Tuning a minibinder for an Enterococcus glucose transporter subunit

The target is subunit IIA of the PTS glucose transporter from Enterococcus, part of a phosphate relay that couples sugar uptake to phosphorylation.

Target sequence: MFDLFKKKKTEAFFAPVDGQFVPLAEVSDPVFAQKMMGEGFGIQPTASEIYAPIKGTVTTIFQTKHAIGLKSTLGSEVLIHIGLDTVELAGEPFDVHVKEGQTVDEKTLLVTVDFEKVRSAGKEEVVLTLLTNGGESFDSLEKKKVNHSEQLKSIG

The starting binder, 79 residues long: RTKGAKKLLSYGEKRLEEGTIDFPEFLKKLKKLVEKYDNKWAKKRFKINDKNIPLIESGRSPEVIFFPLKQIILELIKE

Structure prediction before any mutation:
């Protein structure tokens, strides 16, 4: 029996951006707070550079670039959603640095965001990381400042 | 069987791109599809979205609302 590759089913999730951790349930948009998009967390950003929150592959770059889909090495489907209602900005604040199919990890810059444009348009800036095909709640994690690429939680 | 799931996905993506997607109608189509496949994960995710999407005010980001529905359809296509 070839069984040498059975491993723990855990994977680490990392802060995608410098900022303040926000439990998903406390985000002002009920689409996210009510877990319609799955479990996850927010970061209220203090910097412009957004990194991958998991090791995996880029699966989708939305046409308006306000969101990026990833698939982790263990098969979790993850959506990075930048701000609230930012689809209306037609991609203007977002400078994407990756391509669909690209392998990424927590040190990979995904997108640089002009958050001044986001604020000027009256949009909230919170950066959401969402586990769209399952996962565990992050809502019990401590509300504190975090740095990008900092491990927040292992799921499994 | 996967032809129906692929057709619904293409339909939804086209309506989303055009800005004409009607989520109550899309949910009715997706419900019929989910019922055919007997997939527990898809049924659970559909139920959450079916409950909550009609309660969302108009003008919300339709791409955000569509994405979890897309994931349900993609799960059914894998079967």
């Amino acid at each position: 029996m070839f069984d040498l590759f059975k491993k723990k089913k855990t994977e680490a999730f990392f802060a995608p951006v410098d900022g303040q951790f926000v439990p998903l349930a406390e985000v002002s948009d009920p689409v996210f707070a009510q877990k319609m998009m799955g479990e996850g967390f927010g970061i209220q950003p203090t910097a412009s550079e957004i990194y991958a929150p998991i090791k995996g592959t880029v699966t989708t770059i939305f046409q308006t670039k306000h969101a990026i889909g990833l698939k982790s090495t263990l098969g979790s489907e993850v959506l990075i959603h930048i701000g609230l209602d930012t689809v209306e900005l037609a991609g203007e604040p977002f400078d994407v640095h990756v391509k669909e199919g690209q392998t990424v990890d927590e040190k990979t810059l995904l997108v640089t965001v002009d958050f001044e444009k986001v604020r000027s348009a009256g949009k909230e800036e919170v950066v959401l990381t969402l586990l769209t095909n399952g996962g565990e709640s992050f809502d019990s994690l401590e509300k504190k400042k975090v740095n990008h690429s900092e491990q927040l939680k292992s799921i499994g | 069987r996967t032809k129906g799931a692929k057709k619904l996905l293409s339909y939804g993506e086209k309506r989303l791109e055009e800005g004409t997607i009607d989520f109550p109608e899309f949910l009715k189509k997706l419900k019929k599809l989910v019922e055919k496949y007997d997939n527990k994960w898809a049924k659970k995710r559909f139920k959450i979205n079916d409950k909550n999407i009609p309660l969302i005010e108009s003008g919300r980001s339709p791409e955000v609302i569509f994405f979890p529905l897309k994931q349900i359809i993609l799960e059914l296509i894998k079967e």

The site spans helices, strands and loops of the target. It mixes hydrophobic residues, such as Val31, Met36, Met37, Phe62 and Leu79, with polar and acidic ones, such as Asp29, Asp85, Thr132 and Asn133. Every structure and every effect on binding described here is computed rather than measured.

Each round makes its swaps on the running best. At first that is the starting design, which the prediction cannot place on the target with confidence.

Round 1 tries Val64→Ser in the binder's fourth helix, and predicted binding is reduced. A small hydrophobic side chain becomes a polar one, but neither version docks reliably, so no contact can be blamed.

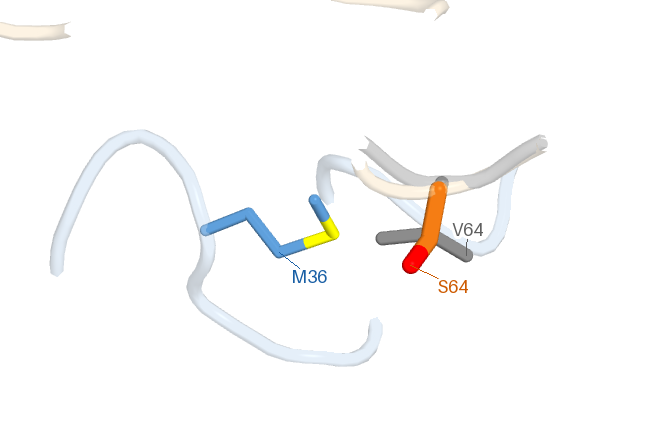
Val64→Ser near target Met36, with the old binder overlaid on the new pose; in close-ups the old side chain is gray, the new one orange and target residues blue. Only one of the repeated predictions is pictured each time, with dashes for its possible hydrogen bonds; the discussion ignores those that don't recur across predictions.

Round 2 pairs Ile48→Lys with Gly59→Arg, both in the third helix, and comes out behind in the prediction. The binder gains positive charge but still has no dependable pose in which to look for partners.

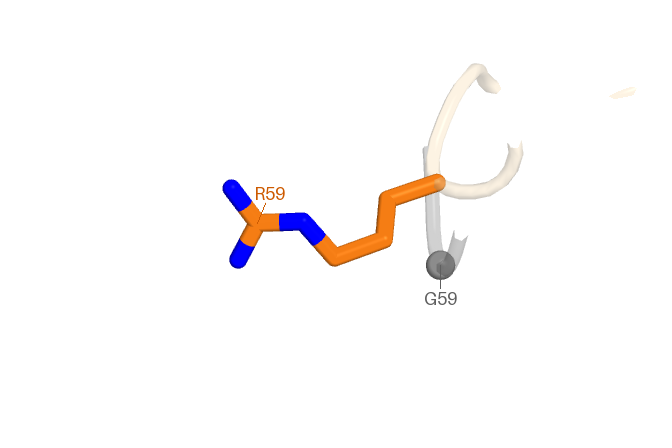
Gly59→Arg, with no target residue close enough to draw.

Round 3 combines Asn52→Leu and Ile53→Met for a predicted loss. The middle of the third helix becomes more hydrophobic, yet its placement stays uncertain.

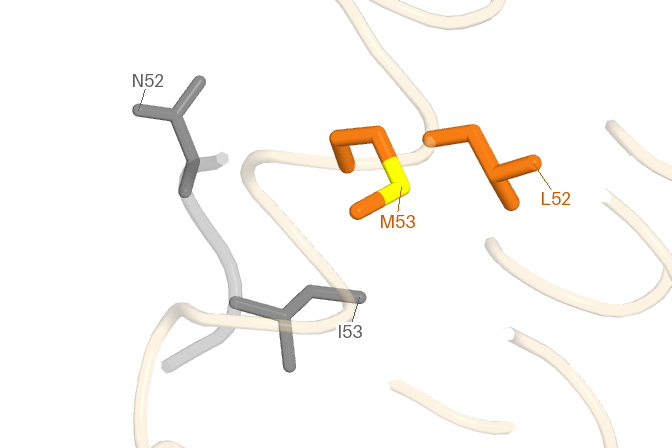
Asn52→Leu and Ile53→Met, with the old binder overlaid on the new pose and no target residue in range.

Round 4, Arg45→Gln with Ser58→Glu, underperforms in silico. Both swaps make the third helix more negative, though without a trustworthy pose charge is only a guess at the cause.

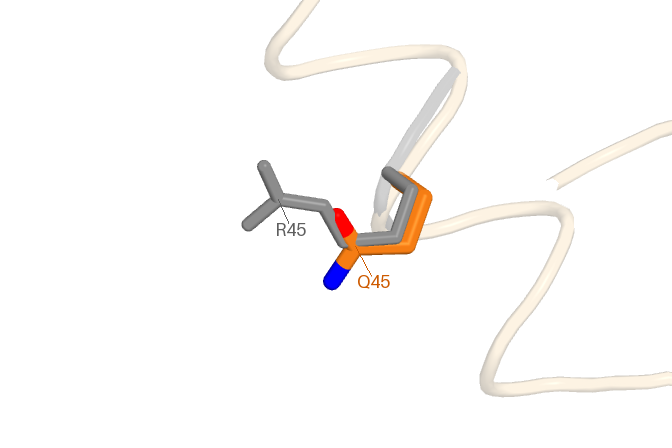
Arg45→Gln, with the old binder overlaid on the new pose and no target residue nearby.

In round 5, Phe67→Ser ranks lower. The fourth helix trades an aromatic ring for a small hydroxyl-bearing side chain, and the docking remains unresolved.

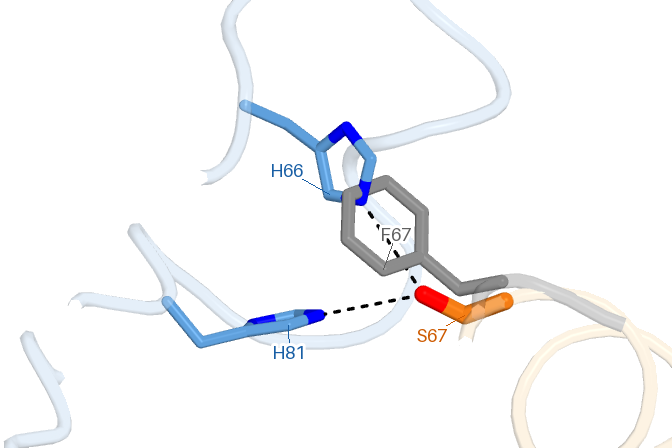
Phe67→Ser near target His66 and His81, with the old binder overlaid on the new pose.

Round 6 makes the swap Arg45→Lys, and predicted binding drops. Lysine keeps the charge but offers fewer ways to hydrogen-bond. There are no reliable contacts to say whether that matters.

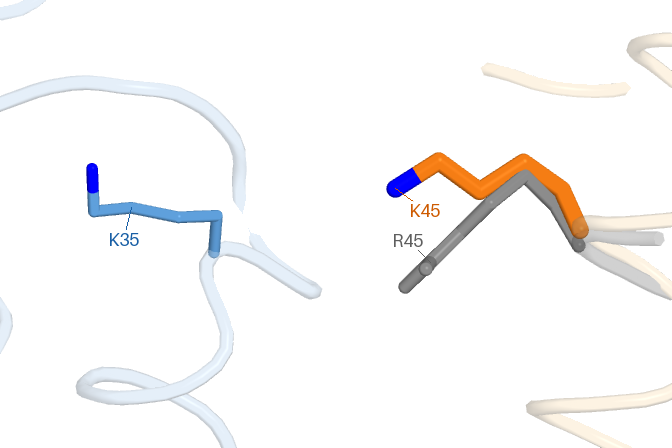
Arg45→Lys near target Lys35, with the old binder overlaid on the new pose.

Round 7 tests Arg45→Gln alone, and it comes out behind in the prediction. With both lysine and glutamine trailing, arginine appears to be preferred here, although the pose is still undefined.

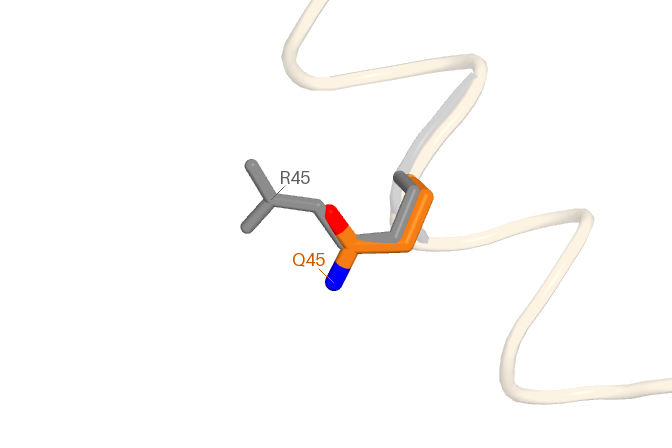
Arg45→Gln alone, with the old binder overlaid on the new pose and no target residue in range.

Round 8 brings Phe67→Ala and a predicted loss. Alanine suits a helix and has no polar group, so the common factor with serine may be the missing ring. No convincing complex is available to check this.

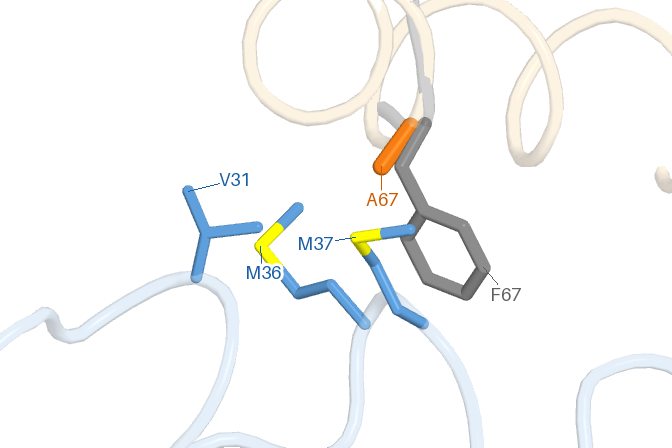
Phe67→Ala near target Val31, Met36 and Met37, with the old binder overlaid on the new pose.

Round 9 combines Arg60→Ile, in the loop between the third and fourth helices, with Pro68→Val, in the fourth helix. The pair outperforms the starting design in silico, and a credible pose appears. The binder's Ile60 nestles against the target's Val31, Phe32 and Met37, while its Val68 rests on Met37 and Thr132.

Isoleucine is a natural match for that oily patch, where burying a charged arginine would be costly. Replacing proline also restores a backbone NH, which may steady the helix. Either swap could be responsible, and both are carried forward as the new running best.

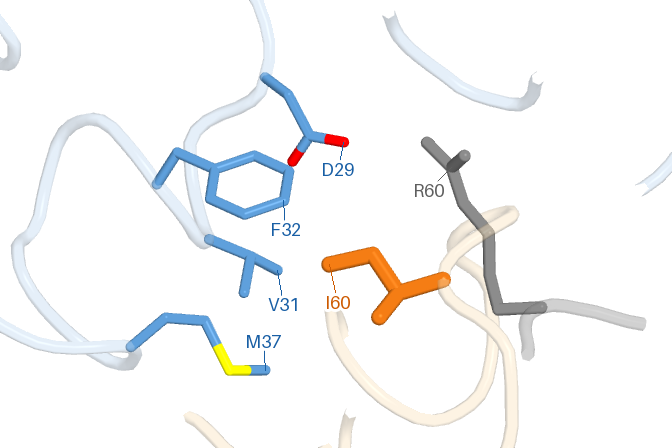
Arg60→Ile beside target Asp29, Val31, Phe32 and Met37, with the old binder overlaid on the new pose.

Round 10 tries Gln71→Ser in the fourth helix, and the result is a large predicted gain. Glutamine lies against the target's Glu77, Thr132 and Asn133. Serine keeps those neighbors and adds a hydrogen bond to Thr132. One helical turn along, the binder's Glu75 now touches Asn133 and hydrogen-bonds to it. The shorter side chain probably lets the helix settle close enough for these polar groups to pair. Ser71 joins the running best.

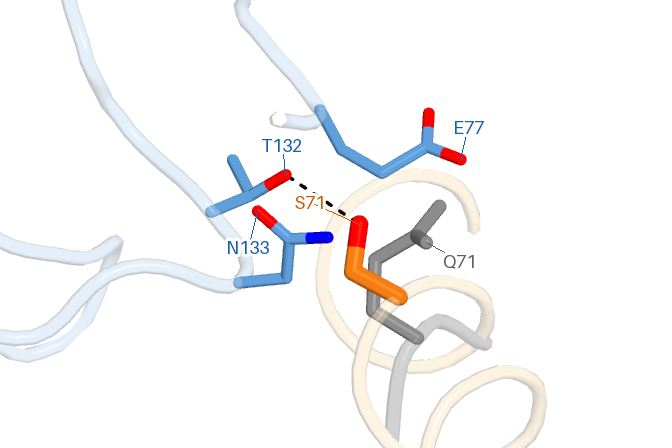
Gln71→Ser with target Glu77, Thr132 and Asn133.

In round 11, Val64→Trp ranks far lower. Valine sits against the target's Phe62 and His81, whereas with tryptophan the binder no longer finds a reliable pose. The likely explanation is that the double ring is too large for the space valine fills. Given the earlier serine result, this position seems to suit something both compact and hydrophobic.

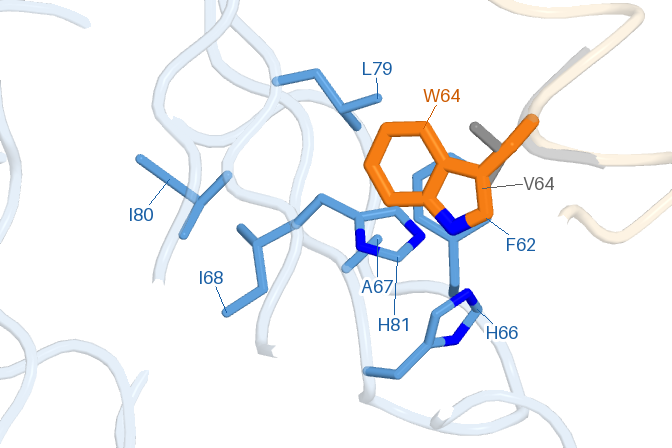
Val64→Trp overlaid on the earlier design's pose, among target residues including Phe62, His66, Leu79 and His81.

Round 12 makes the swaps Val68→Ile and Leu74→Ile in the fourth helix, and predicted binding is sharply reduced. In the running best, Val68 touches only the target's Met37, and isoleucine reaches Thr132 as well. Leu74 grazes the target's Glu77, while Ile74 makes no consistent contact.

Meanwhile, the binder's Ser71 loses its contact and hydrogen bond with Thr132, and Glu75 loses its bond to Asn133. Extra bulk at 68 may wedge the helix away, or the altered branching at 74 may disturb it. This round cannot separate the two.

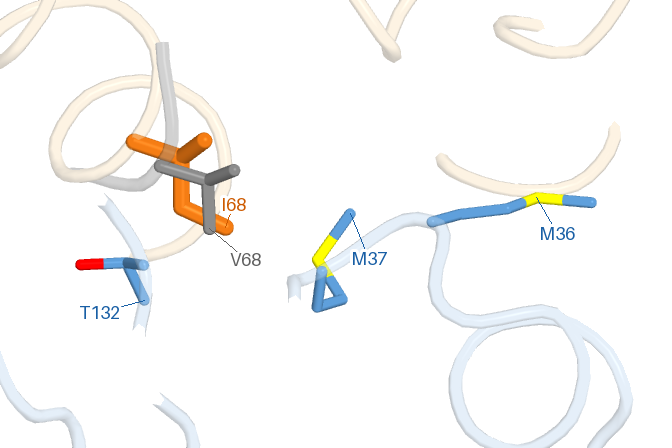
Val68→Ile with target Met36, Met37 and Thr132.

Round 13 returns to Ile48→Lys and Gly59→Arg, and predicted binding is improved. The binder's Ile48 only brushes the target's Met36 and Met37. Lysine lies along Met36 and hydrogen-bonds to the backbone of Gln34. Gly59 has little more than a glancing contact with the target's Asp85, but arginine forms salt bridges to Asp29 and Asp85 and leans on Val31. The binder's Leu55 also picks up Met36.

Both new residues have a greasy stalk and a charged tip, which suits the border between hydrophobic and polar surface. Their separate contributions are unknown, and both enter the running best. This same pair ranked lower in round 2, which suggests that it helps only once the binder is docked well enough to present it.

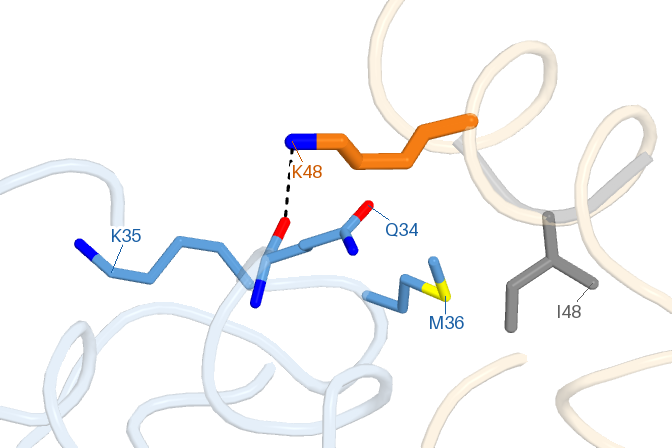
Ile48→Lys beside target Gln34, Lys35 and Met36, with the old binder overlaid on the new pose.

Round 14 revisits Phe67→Ser, which comes out far behind in the prediction. The binder's phenylalanine covers the target's Phe62, Gly69, Val78, Leu79 and Thr132, while serine retains only Phe62. The pose shifts, pulling Trp41 off the target's Asn133 and Lys48 off Gln34 and Met36.

New contacts do form. The binder's Arg45 makes a salt bridge with Glu77 and touches Asn133, and its Asn52 hydrogen-bonds to the Met36 backbone. They apparently cannot make up for the uncovered hydrophobic patch.

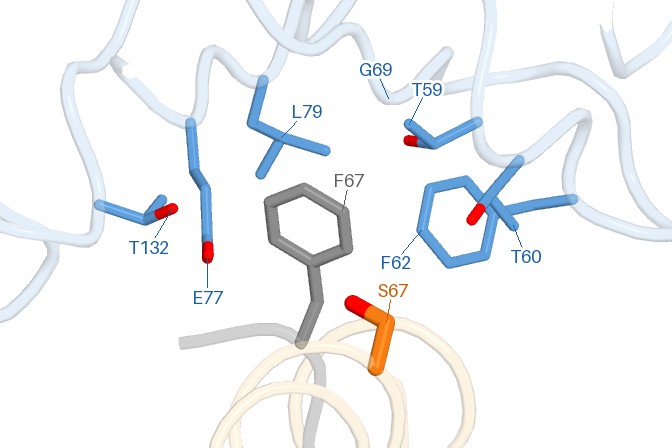
Phe67→Ser among target residues including Phe62, Gly69, Leu79 and Thr132.

Round 15, Phe67→Glu, gives a large predicted loss. Glutamate touches the target's Thr60 and Phe62 and hydrogen-bonds to Thr60, but gives up the rest of the ring's footprint. The pose shifts, with the same gains and losses elsewhere as for serine. A carboxylate is probably a poor cover for this largely nonpolar surface, even when it finds a partner.

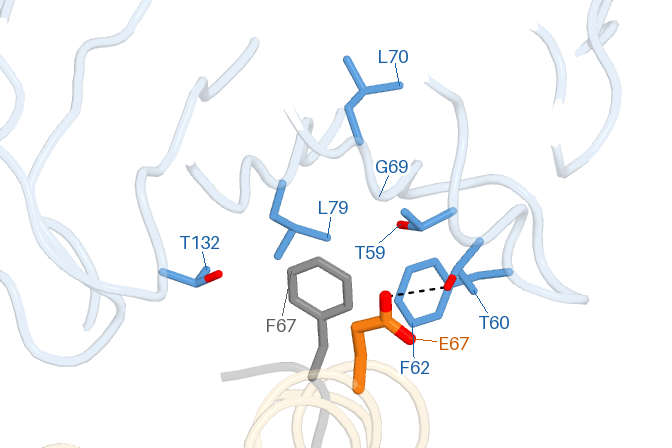
Phe67→Glu among target residues including Thr60, Phe62, Gly69 and Leu79.

Round 16 tries Phe67→Leu, which underperforms badly in silico. Leucine is hydrophobic, yet it too reaches only the target's Phe62. The binder's Val68 gains Thr132, but Lys48 loses its bond to Gln34, Leu55 leaves Val31 and Ile56 leaves Met37. Since serine, alanine, glutamate and leucine all fall short, the position seems to need the reach and flat shape of a ring, which can lie close over the target's Gly69.

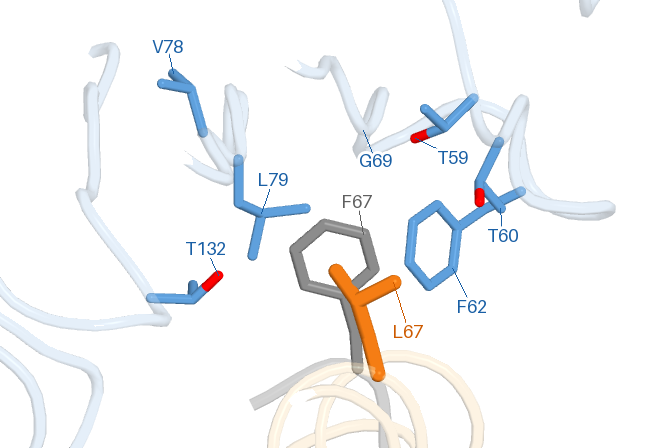
Phe67→Leu among target residues including Phe62, Gly69, Val78 and Leu79.

Round 17 pairs Glu63→Ile with Ser71→Ala, both in the fourth helix, and ranks much lower. Position 63 touches the target's Phe62 with either side chain. Alanine at 71 has no hydroxyl to offer Thr132, loses that contact altogether and just skims Glu77. Elsewhere, the contacts change as they do with Phe67→Leu. The missing hydrogen bond is a plausible cause, consistent with round 10, but a share for the swap at 63 cannot be excluded.

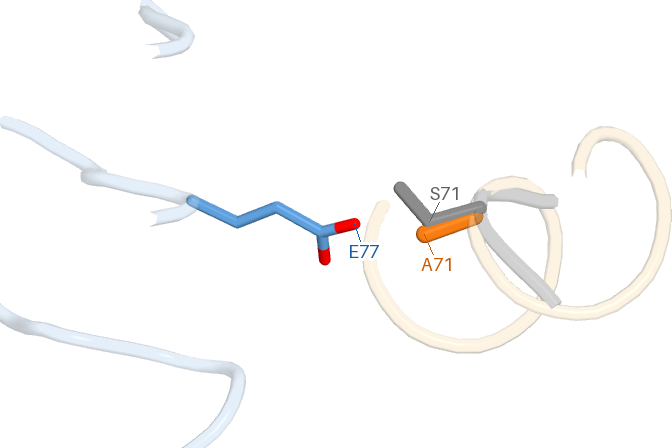
Ser71→Ala near target Glu77, with the old binder overlaid on the new pose.

Round 18 makes the swap Trp41→Thr in the third helix, and predicted binding falls steeply. Tryptophan rests on the target's Asn133, with which threonine keeps no stable contact. The binder's Arg45 moves onto Asn133 and Val68 onto Thr132, while Lys48 lets go of Gln34 and Met36, and Leu55 of Val31. The big ring may brace the third helix, which would explain why removing it is felt several turns away.

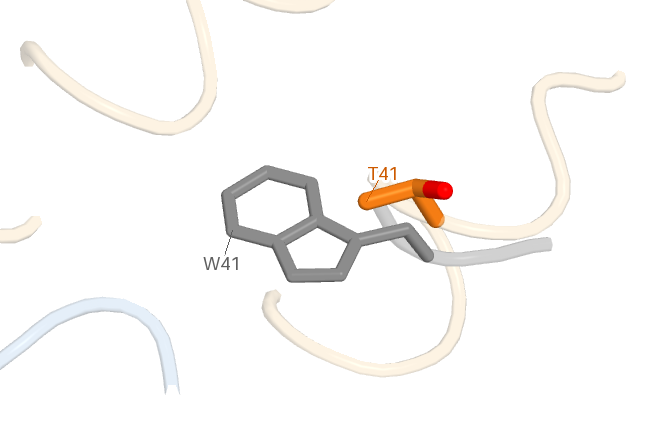
Trp41→Thr, with the old binder overlaid on the new pose and no target residue close enough to draw.

The overall best is the design from round 13, carrying Ile48→Lys, Gly59→Arg, Arg60→Ile, Pro68→Val and Gln71→Ser. It comes out far ahead of the start in the prediction and has a confidently modelled interface.

Its sequence: RTKGAKKLLSYGEKRLEEGTIDFPEFLKKLKKLVEKYDNKWAKKRFKKNDKNIPLIESRISPEVIFFVLKSIILELIKE

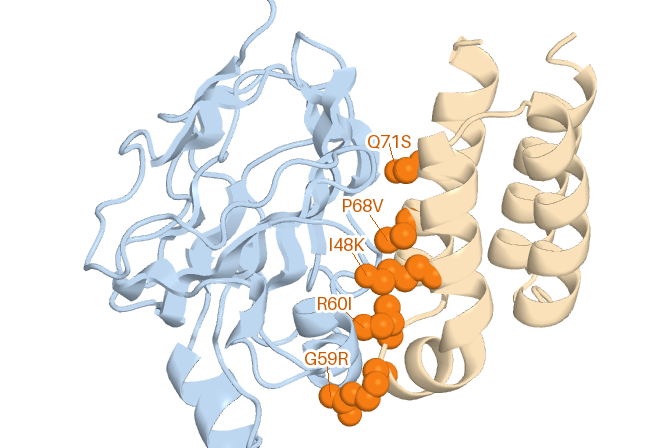
The whole final complex, with the target pale blue, the binder pale orange and side chains that differ from the start as orange spheres.

For this target, the predictions favor a binder that covers two hydrophobic patches. The one formed by the target's Val31, Phe32, Met36 and Met37 takes aliphatic side chains from binder positions 55, 56, 60 and 68. The one around the target's Phe62, Gly69 and Leu79 takes a phenylalanine at 67, with a compact valine at 64 against Phe62 and His81.

Around the edges, the predictions favor well-placed polar groups. The binder's Arg59 meets Asp29 and Asp85, Lys48 reaches the Gln34 backbone, and Arg45 hydrogen-bonds to the backbone of Met36 and Thr132. A small hydroxyl-bearing residue at 71 pairs with Thr132, while Glu75 and the large ring of Trp41 engage Asn133.

The predictions argue against replacing Phe67, Trp41 or Arg45 with the smaller residues tried, against a bulky or polar residue at 64, and against changes that break the fourth helix's hydrogen bonds to Thr132 and Asn133. They also suggest securing the hydrophobic fit before adding charges at its rim.